Student: A lone arginine sits at one edge of this site, beside a greasy strand of the target, a CpsD/CapB family tyrosine-protein kinase from Bacillaceae.

The target's sequence is: MVRRMIEKSLITLKRPQSIIAEQYSNIRTNIEFSMYEHNAKTIVVTSPTAGEGKSTMITNLAFSLAQEGKKVLIIDSNVRHPSIHHYFKMKNVVGLTNVLVGQKPLSEAITITEHNIAVITSGPIPANSTQLFASSVMIELLDAVKEQFDVVLLDSAPVLEGMDTKTFAGRCDGVILVVSRGKTENDEAIEAKQILDVAKANVMGIVLNAKTNSFLKRRHRGFFQV

The starting minibinder, of 82 residues, is: MKIVFLKLSKKLKEALKKEVKSEKGLEEVANFFFSQIVRIAENEEEAKEIAKEAIELYKKLFGDELKDFVEFLEEYFERNFS

Folding the sequences together gives this model.
């Protein structure tokens, strides 16, 4: 059976754009089933270490979900190394940190972009991000966005870099851990999983990027290619 | 770029805790696990390589939670990716 599946997969020459779109459509479908199984709306997307390609994966996943009619919000919670505003060609002046410190209401931090994807950028780099993520304002923000959107994807700092992700991941409905072959050591992935378990985070699964060199180099080739 | 989602099945986890081990149920979940790999691989050798890496990672991260399923995945791989 599996050998015949391999043969079928190899029969057809696939177009490059179709191959990438198909891969994201496939993982979207599997993630949606997992979200349904876990009754999950707020999903932290993180990685053991930096450079695993999580922001590209989040952005492409969001586009795939929005194409299926879902109301999608991306929150850039990687406030010390923000990237989401670059993907959407937005200014990063008013965002998550402004809301968490009480400077701006949530409604002013949400930007509706093309393709009906909503974005909250990180905002200015705060003095103590971990304290803000531990606050009741963060909890209230998560509750509010769950009511407004079908799917909320949080682009979170790497698990092994500081305490930000482990501080709030357990307050979200699920976590997806992104691991890249040749970039992440097995020990780093294990340590990251253990930290998430201690934080009582609901790890729904892992996105494995099996071709790391091509993945990293391709981030410059197109809008959502890696 | 070859991306796959290695899910932690809540339904399977609950079934394994109750010691309900349906061969059909395990095979169905394993088929989901491997079919995405086969779909994206360029050839049989790449599919085997990705599958080995996926099983190893899954075992290291979820092996304590899903020991019997991980053993089934390894056995399934040996039978079908020979």
């Amino acid at each position: 059976m599996v050998r015949r599946m391999i043969e079928k997969s190899l029969i057809t020459l696939k177009r490059p754009q179709s191959i990438i779109a198909e891969q994201y459509s496939n993982i979207r479908t599997n993630i949606e089933f997992s979200m349904y199984e876990h009754n999950a709306k707020t999903i932290v997307v993180t990685s053991p270490t930096a450079g695993e390609g999580k922001s590209t994966m989040i952005t492409n996943l969001a586009f795939s979900l929005a194409q299926e009619g879902k109301k999608v919000l991306i929150i850039d919670s990687n406030v010390r190394h923000p990237s989401i505003h670059h993907y959407f060609k937005m200014k990063n002046v008013v965002g998550l940190t402004n809301v968490l410190v009480g400077q701006k209401p949530l409604s002013e931090a949400i930007t509706i972009t093309e393709h009906n994807i909503a974005v909250i950028t990180s905002g200015p780099i705060p003095a103590n991000s971990t304290q803000l993520f531990a606050s009741s304002v963060m909890i209230e923000l998560l509750d509010a966005v769950k009511e407004q959107f079908d799917v909320v994807l949080l682009d979170s700092a790497p698990v092994l870099e500081g305490m930000d992700t482990k501080t709030f991941a357990g307050r979200c409905d699920g976590v997806i851990l992104v691991v890249s072959r040749g970039k992440t050591e097995n020990d780093e992935a294990i340590e990251a999983k253990q930290i998430l378990d201690v934080a009582k985070a609901n790890v729904m699964g892992i996105v494995l990027n099996a071709k790391t060199n091509s993945f990293l180099k391709r981030r410059h080739r197109g809008f959502f290619q890696v | 770029m070859k991306i796959v989602f290695l899910k932690l099945s809540k339904k399977l986890k609950e079934a394994l805790k109750k010691e309900v081990k349906s061969e059909k149920g395990l095979e169905e979940v394993a088929n989901f696990f491997f079919s995405q790999i086969v779909r994206i691989a360029e050839n049989e050798e790449e599919a085997k390589e990705i599958a080995k890496e996926a099983i190893e990672l899954y075992k290291k991260l979820f092996g304590d939670e899903l020991k019997d399923f991980v053993e089934f995945l390894e056995e399934y791989f040996e039978r079908n990716f020979s």

How do they meet?

Tutor: Every structure and binding effect we discuss is inferred by computation, not observed. The binder's first strand pairs with the target's strand at Ile206 and Leu208. Binder helices lie alongside, with Glu53 forming a salt bridge to that arginine, target Arg181. This design is the current lead.

Student: Does V38D/S82N cost us anything in predicted binding?

Tutor: Yes, a large loss is predicted. Binder Val38, in the second helix, rests against target Met5 and Ile6. Aspartate instead hydrogen-bonds to the backbone of target Phe223 and Phe224, and the binder shifts. Charge plausibly suits the original greasy contact poorly, though terminal S82N, which makes no lasting contact, could contribute.

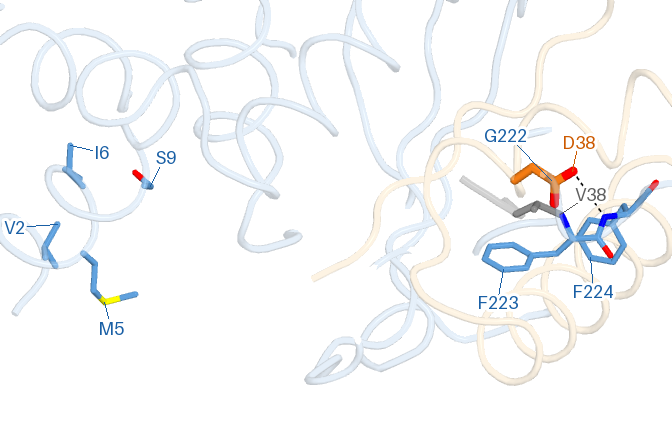
V38D, with the old side chain gray, the new one orange, and target residues including Met5, Ile6 and Phe223 blue. In every panel, a dashed line is a polar contact in that particular model; the discussion ignores those that don't recur across predictions.

Student: Would I3K/L8K/Y76Q be predicted to bind more weakly than the current lead, or more strongly?

Tutor: Much more weakly, the model suggests. Binder Ile3 normally nestles against target Tyr24 and Ile27, binder Leu8 pairs backbones with target Met204, and binder Tyr76 touches target Val2. The variant cannot be placed reliably, so a penalty for burying lysine is only a guess.

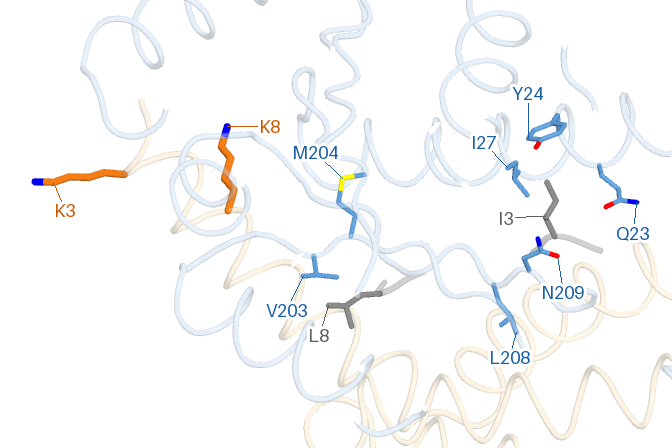
I3K and L8K laid onto the earlier pose, near target Tyr24, Ile27 and Met204.

Student: If V4I/R39E/Y76E were the only difference, would computed binding remain the same?

Tutor: No, it is predicted to fall sharply. Binder Ile4 keeps valine's strand pairing with target Leu208, but the helical glutamates lose Arg39's contact with target Asn26 and most of Tyr76's with target Val2. Those losses may matter more, although none is isolated.

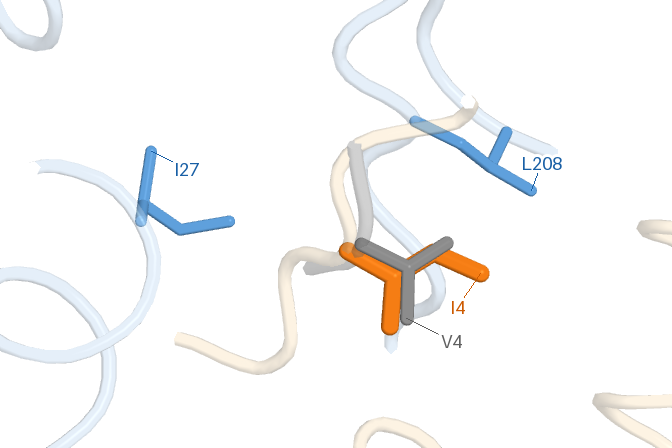
V4I beside target Ile27 and Leu208.

Student: Would K60M leave the modelled binding any different?

Tutor: Yes, weaker in the model. At this third-helix position, methionine touches target Asn186 and Ile190 as lysine does, while binder Glu65 loses its salt bridge to target Lys193. Lysine's charge or polarity may help in ways the local contacts don't reveal.

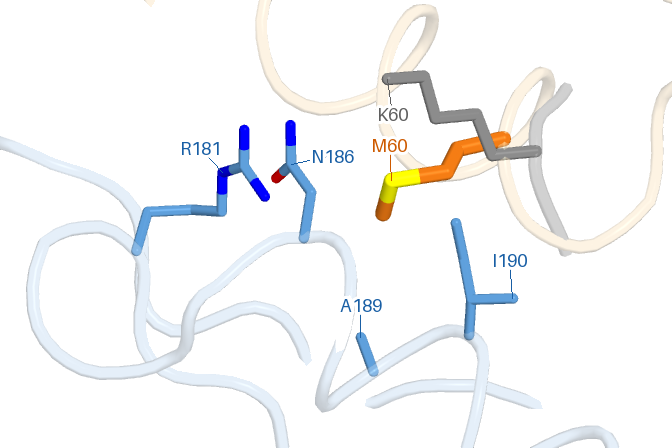
K60M beside target Asn186 and Ile190.

Student: Is I3L/K10P/E53D expected to cost any binding?

Tutor: No, it gains predicted binding and becomes the current lead. Binder Leu3 still meets target Tyr24 and Ile27, and the shorter Asp53 retains the bridge to target Arg181. Binder Pro10 stays against target Glu37 and His38, giving up a backbone hydrogen bond. Proline may steady the start of the first helix, but the credit cannot be divided.

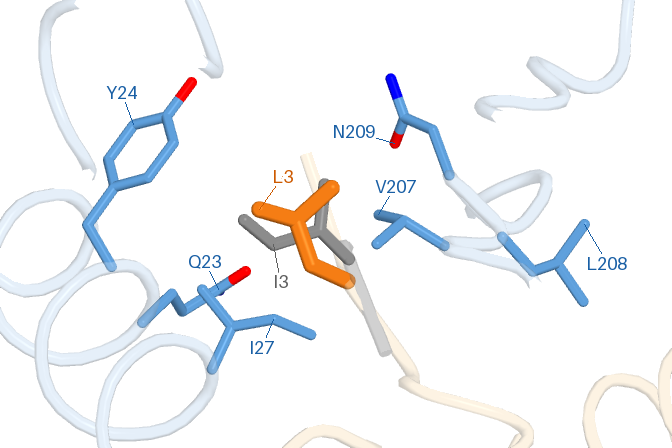
I3L among target Tyr24, Ile27 and Asn209.

Student: Would F5L/S9H/A54F be expected to bind more weakly or more strongly?

Tutor: Far more weakly, by prediction. Binder Phe5 fills a pocket lined by target Ile27, Ile31 and Val207, whereas leucine only grazes target Ile206 in a shifted pose. Binder His9 gains a hydrogen bond to target Asn30, and binder Phe54 finds no steady partner. Emptying the pocket is a plausible cause, as is crowding at position 54.

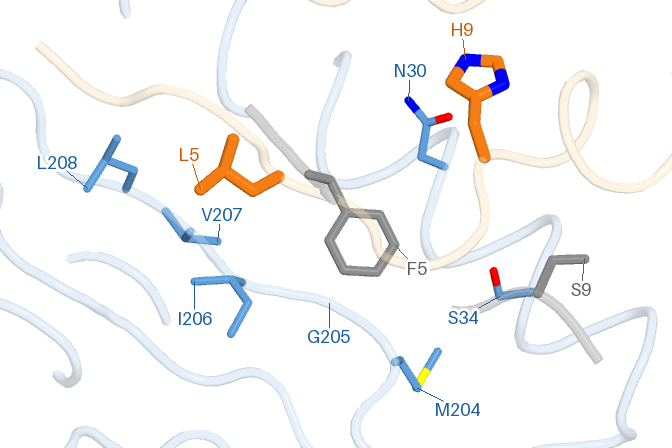
F5L and S9H near target Asn30, Ser34 and Ile206.

Student: With F62A as the only difference, would predicted binding stay the same?

Tutor: No, it is expected to increase, so Ala62 joins the current lead. This binder loop position gives up its contacts with target Lys193, Val203 and Ile206, while binder Leu8 settles against target Val203, Met204 and Gly205. Perhaps the ring obstructs a better fit for its neighbor.

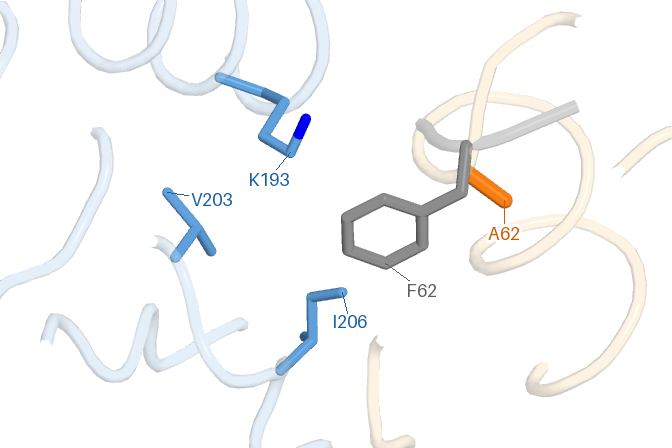
F62A beside target Lys193, Val203 and Ile206.

Student: Would K2A/L3A/L57S be expected to bind any differently?

Tutor: Yes, much more weakly in the prediction. Binder Ala2 keeps its backbone bond to target Ala210, but Ala3 retains only target Ile27 among leucine's partners. Binder Ser57 loses target Val179, and the pose moves. The smaller side chains probably leave hydrophobic surface uncovered.

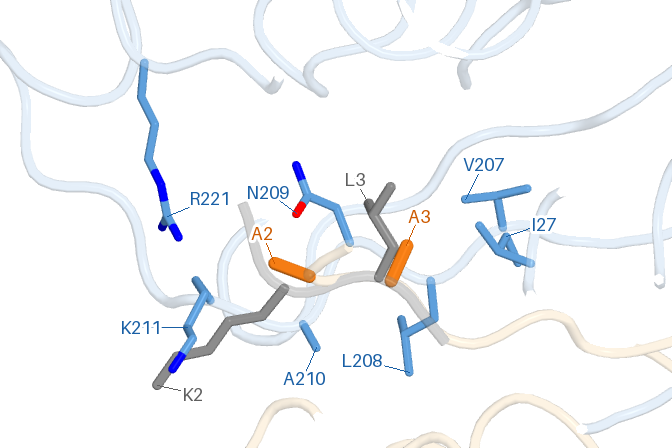
L3A and K2A near target Ile27 and Ala210, with the old binder laid onto the new pose.

Student: Does K7P/G25V/A54G cost us anything?

Tutor: No cost; predicted binding holds, and the current lead stays. Proline removes binder Lys7's salt bridge to target Glu37, suggesting that bridge is dispensable or compensated. Binder position 25 remains off the interface, and Gly54, like alanine, just brushes target Leu208.

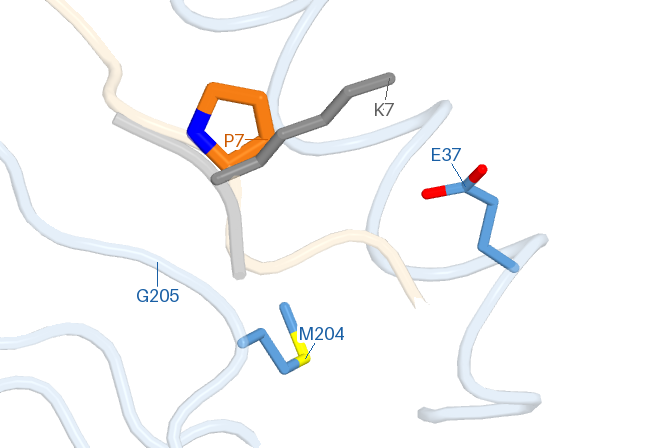
K7P near target Glu37, Met204 and Gly205.

Student: Would computed binding be weaker or stronger with L6M/D53N/K60L?

Tutor: Weaker, the model suggests. Binder Met6 and Leu60 both add packing against target Ile206, but neutral Asn53 cannot form the salt bridge to target Arg181, and binder Leu8 loses its backbone bond to target Met204. Extra greasy contact apparently fails to repay those polar losses.

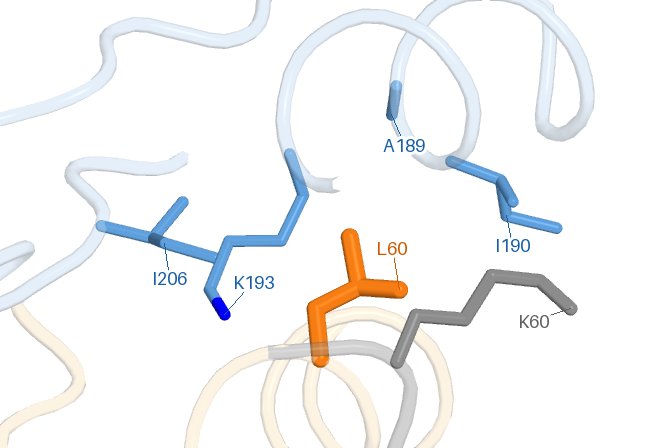
K60L near target Ile190, Lys193 and Ile206, with the old binder laid onto the new pose.

Student: If only L6Y/F32Q/L57Y changed, would modelled binding remain the same?

Tutor: No, computed binding drops steeply. Both tyrosines reach target Leu208, while binder position 32 lets go of target Asn30 and binder Leu8 loses packing with target Val203 and Met204. The larger rings may disturb the fit along the strand.

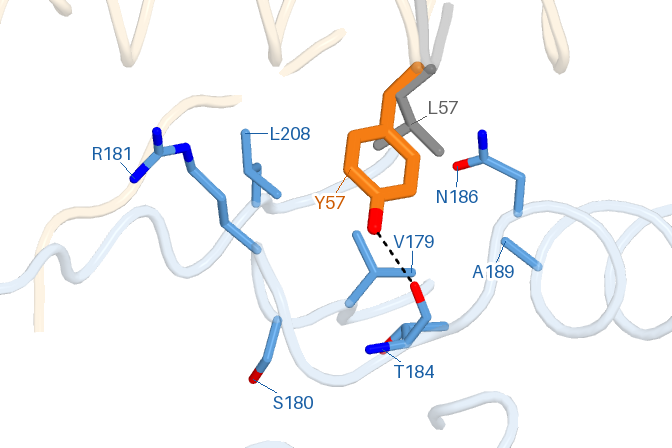
L57Y among target Val179, Thr184 and Leu208.

Student: Would V4I/K7P/K60E change the computed binding?

Tutor: Yes, it is predicted to weaken. Binder Ile4 keeps the strand pairing, Pro7 again drops the bridge to target Glu37, and Glu60 keeps target Ile190 but loses Asn186. Since K7P also appears in a neutral variant and replacing Lys60 alone hurts, position 60 is a reasonable suspect.

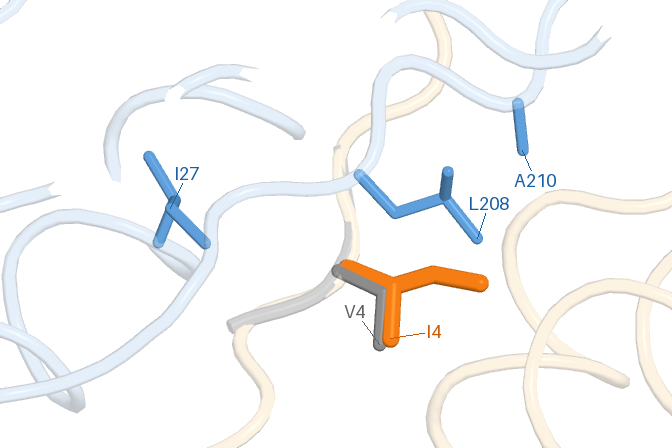
V4I near target Ile27, Leu208 and Ala210.

Student: Is there an expected binding cost to L8N/F69Y?

Tutor: No, a gain is predicted, and both mutations enter the current lead. In the loop after the binder's strand, Asn8 keeps leucine's backbone bond to target Met204 and trades some packing for hydrogen bonds to target His38 and the Val203 backbone. Exposed backbone offers an amide natural partners. Binder Tyr69 makes no steady target contact, though an indirect contribution is possible.

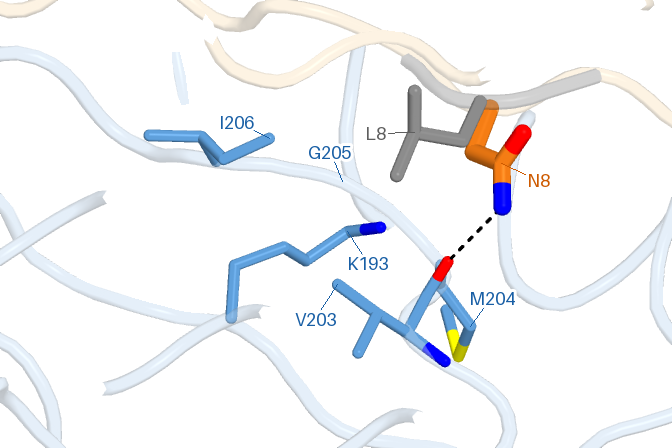
L8N beside target Val203, Met204 and Gly205.

Student: Would Y58F be predicted to bind more weakly or more strongly?

Tutor: Far more weakly, according to the model. Binder Tyr58 has no lasting target contact, while phenylalanine reaches target Ile206 and Leu208. Meanwhile binder Phe5, Leu6 and Pro10 lose contact with target Ser34, Ile206 and His38, respectively. The hydroxyl may help position the third helix, but the contacts don't explain so large a drop.

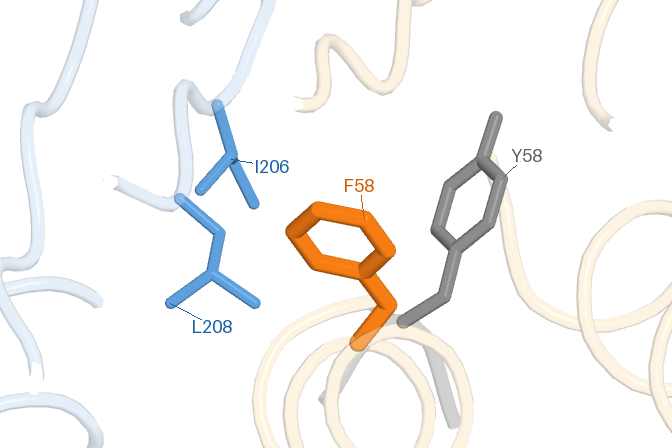
Y58F beside target Ile206 and Leu208.

Student: If E14K/I40V/A62F were the only difference, would predicted binding hold?

Tutor: No, it is expected to decrease. Binder Lys14 stays off the interface, Val40 scarcely reaches isoleucine's partner, target Gln23, and Phe62 regains its old contacts as the pose shifts. That fits the earlier preference for Ala62, without isolating it.

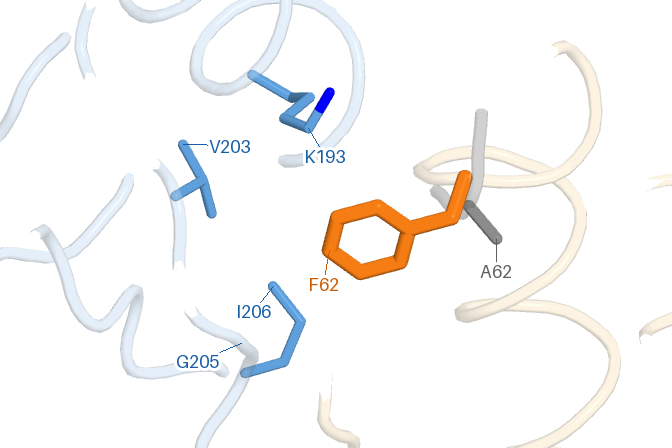
A62F among target Lys193, Val203 and Ile206.

Student: Would S9A/P10F/A54L be expected to bind any differently?

Tutor: Yes, far more weakly, by prediction. In the current lead, Ser9 hydrogen-bonds to target Glu37, Pro10 lies against target Glu37 and His38, and Ala54 skims target Leu208. No dependable pose emerges for the variant, so blaming the missing hydroxyl or added bulk is speculation.

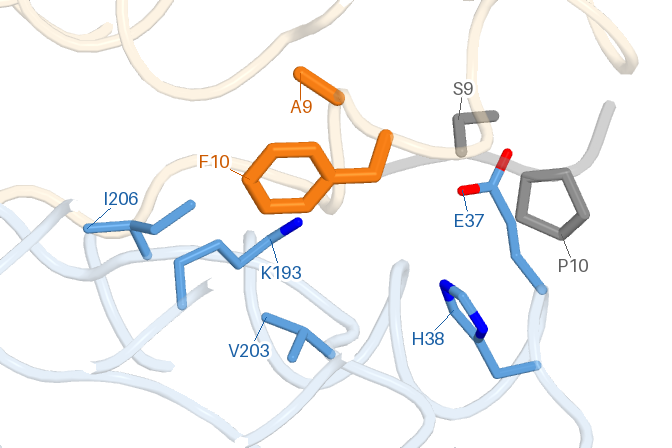
P10F and S9A laid onto the earlier pose, near target Glu37 and His38.

Student: Does P10F/E46Y/D53W cost us predicted binding?

Tutor: Yes, the computed loss is large. Binder Phe10 loses proline's contacts, and Trp53 spreads over target Arg181 and Leu208 without a salt bridge. Binder position 46, previously unengaged, hydrogen-bonds to the backbone of target Ala210 and Lys211, apparently too little compensation.

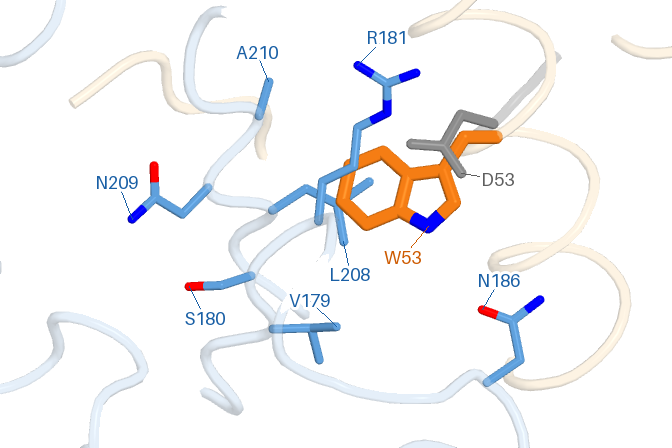
D53W among target Arg181, Leu208 and Ala210.

Student: Which design comes out best overall?

Tutor: The one carrying I3L/L8N/K10P/E53D/F62A/F69Y, which is predicted to bind far better than the start, with a confidently modelled interface.

Its sequence is: MKLVFLKNSPKLKEALKKEVKSEKGLEEVANFFFSQIVRIAENEEEAKEIAKDAIELYKKLAGDELKDYVEFLEEYFERNFS

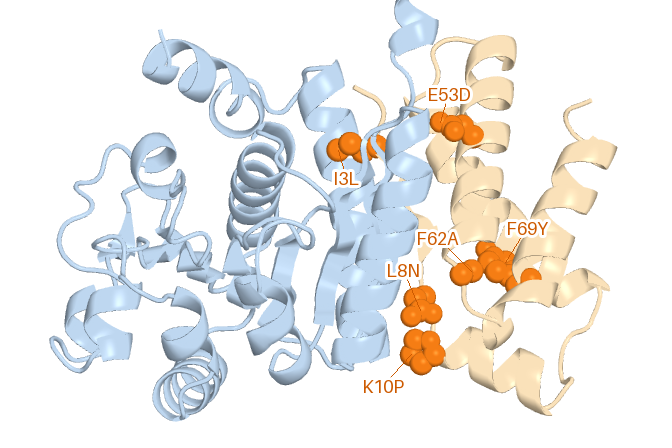
The whole final complex, with the target pale blue, the binder pale orange, and side chains that differ from the start as orange spheres.

Student: So what does this target want from a binder?

Tutor: The predictions favor a strand whose positions 2, 4 and 6 pair backbones with target Ala210, Leu208 and Ile206, with hydrophobic Leu3 and aromatic Phe5 filling the surface around target Ile27. Next come small polar side chains at binder positions 8 and 9, then proline against target Glu37 and His38.

On the binder's third helix, they favor an acid at 53 facing target Arg181, leucines at 57 and 61 covering hydrophobic surface, and lysine at 60, followed by a small residue at 62.

Single mutations support Tyr58, Lys60 and Ala62 most directly; the rest is inferred from contacts and grouped changes. Those suggest avoiding charge at binder positions 3 and 38, smaller side chains at 3 and 5, an aromatic ring at 10, and bulk at 54. Several variants gain local contacts yet lose predicted binding, so judge each addition by what it displaces elsewhere.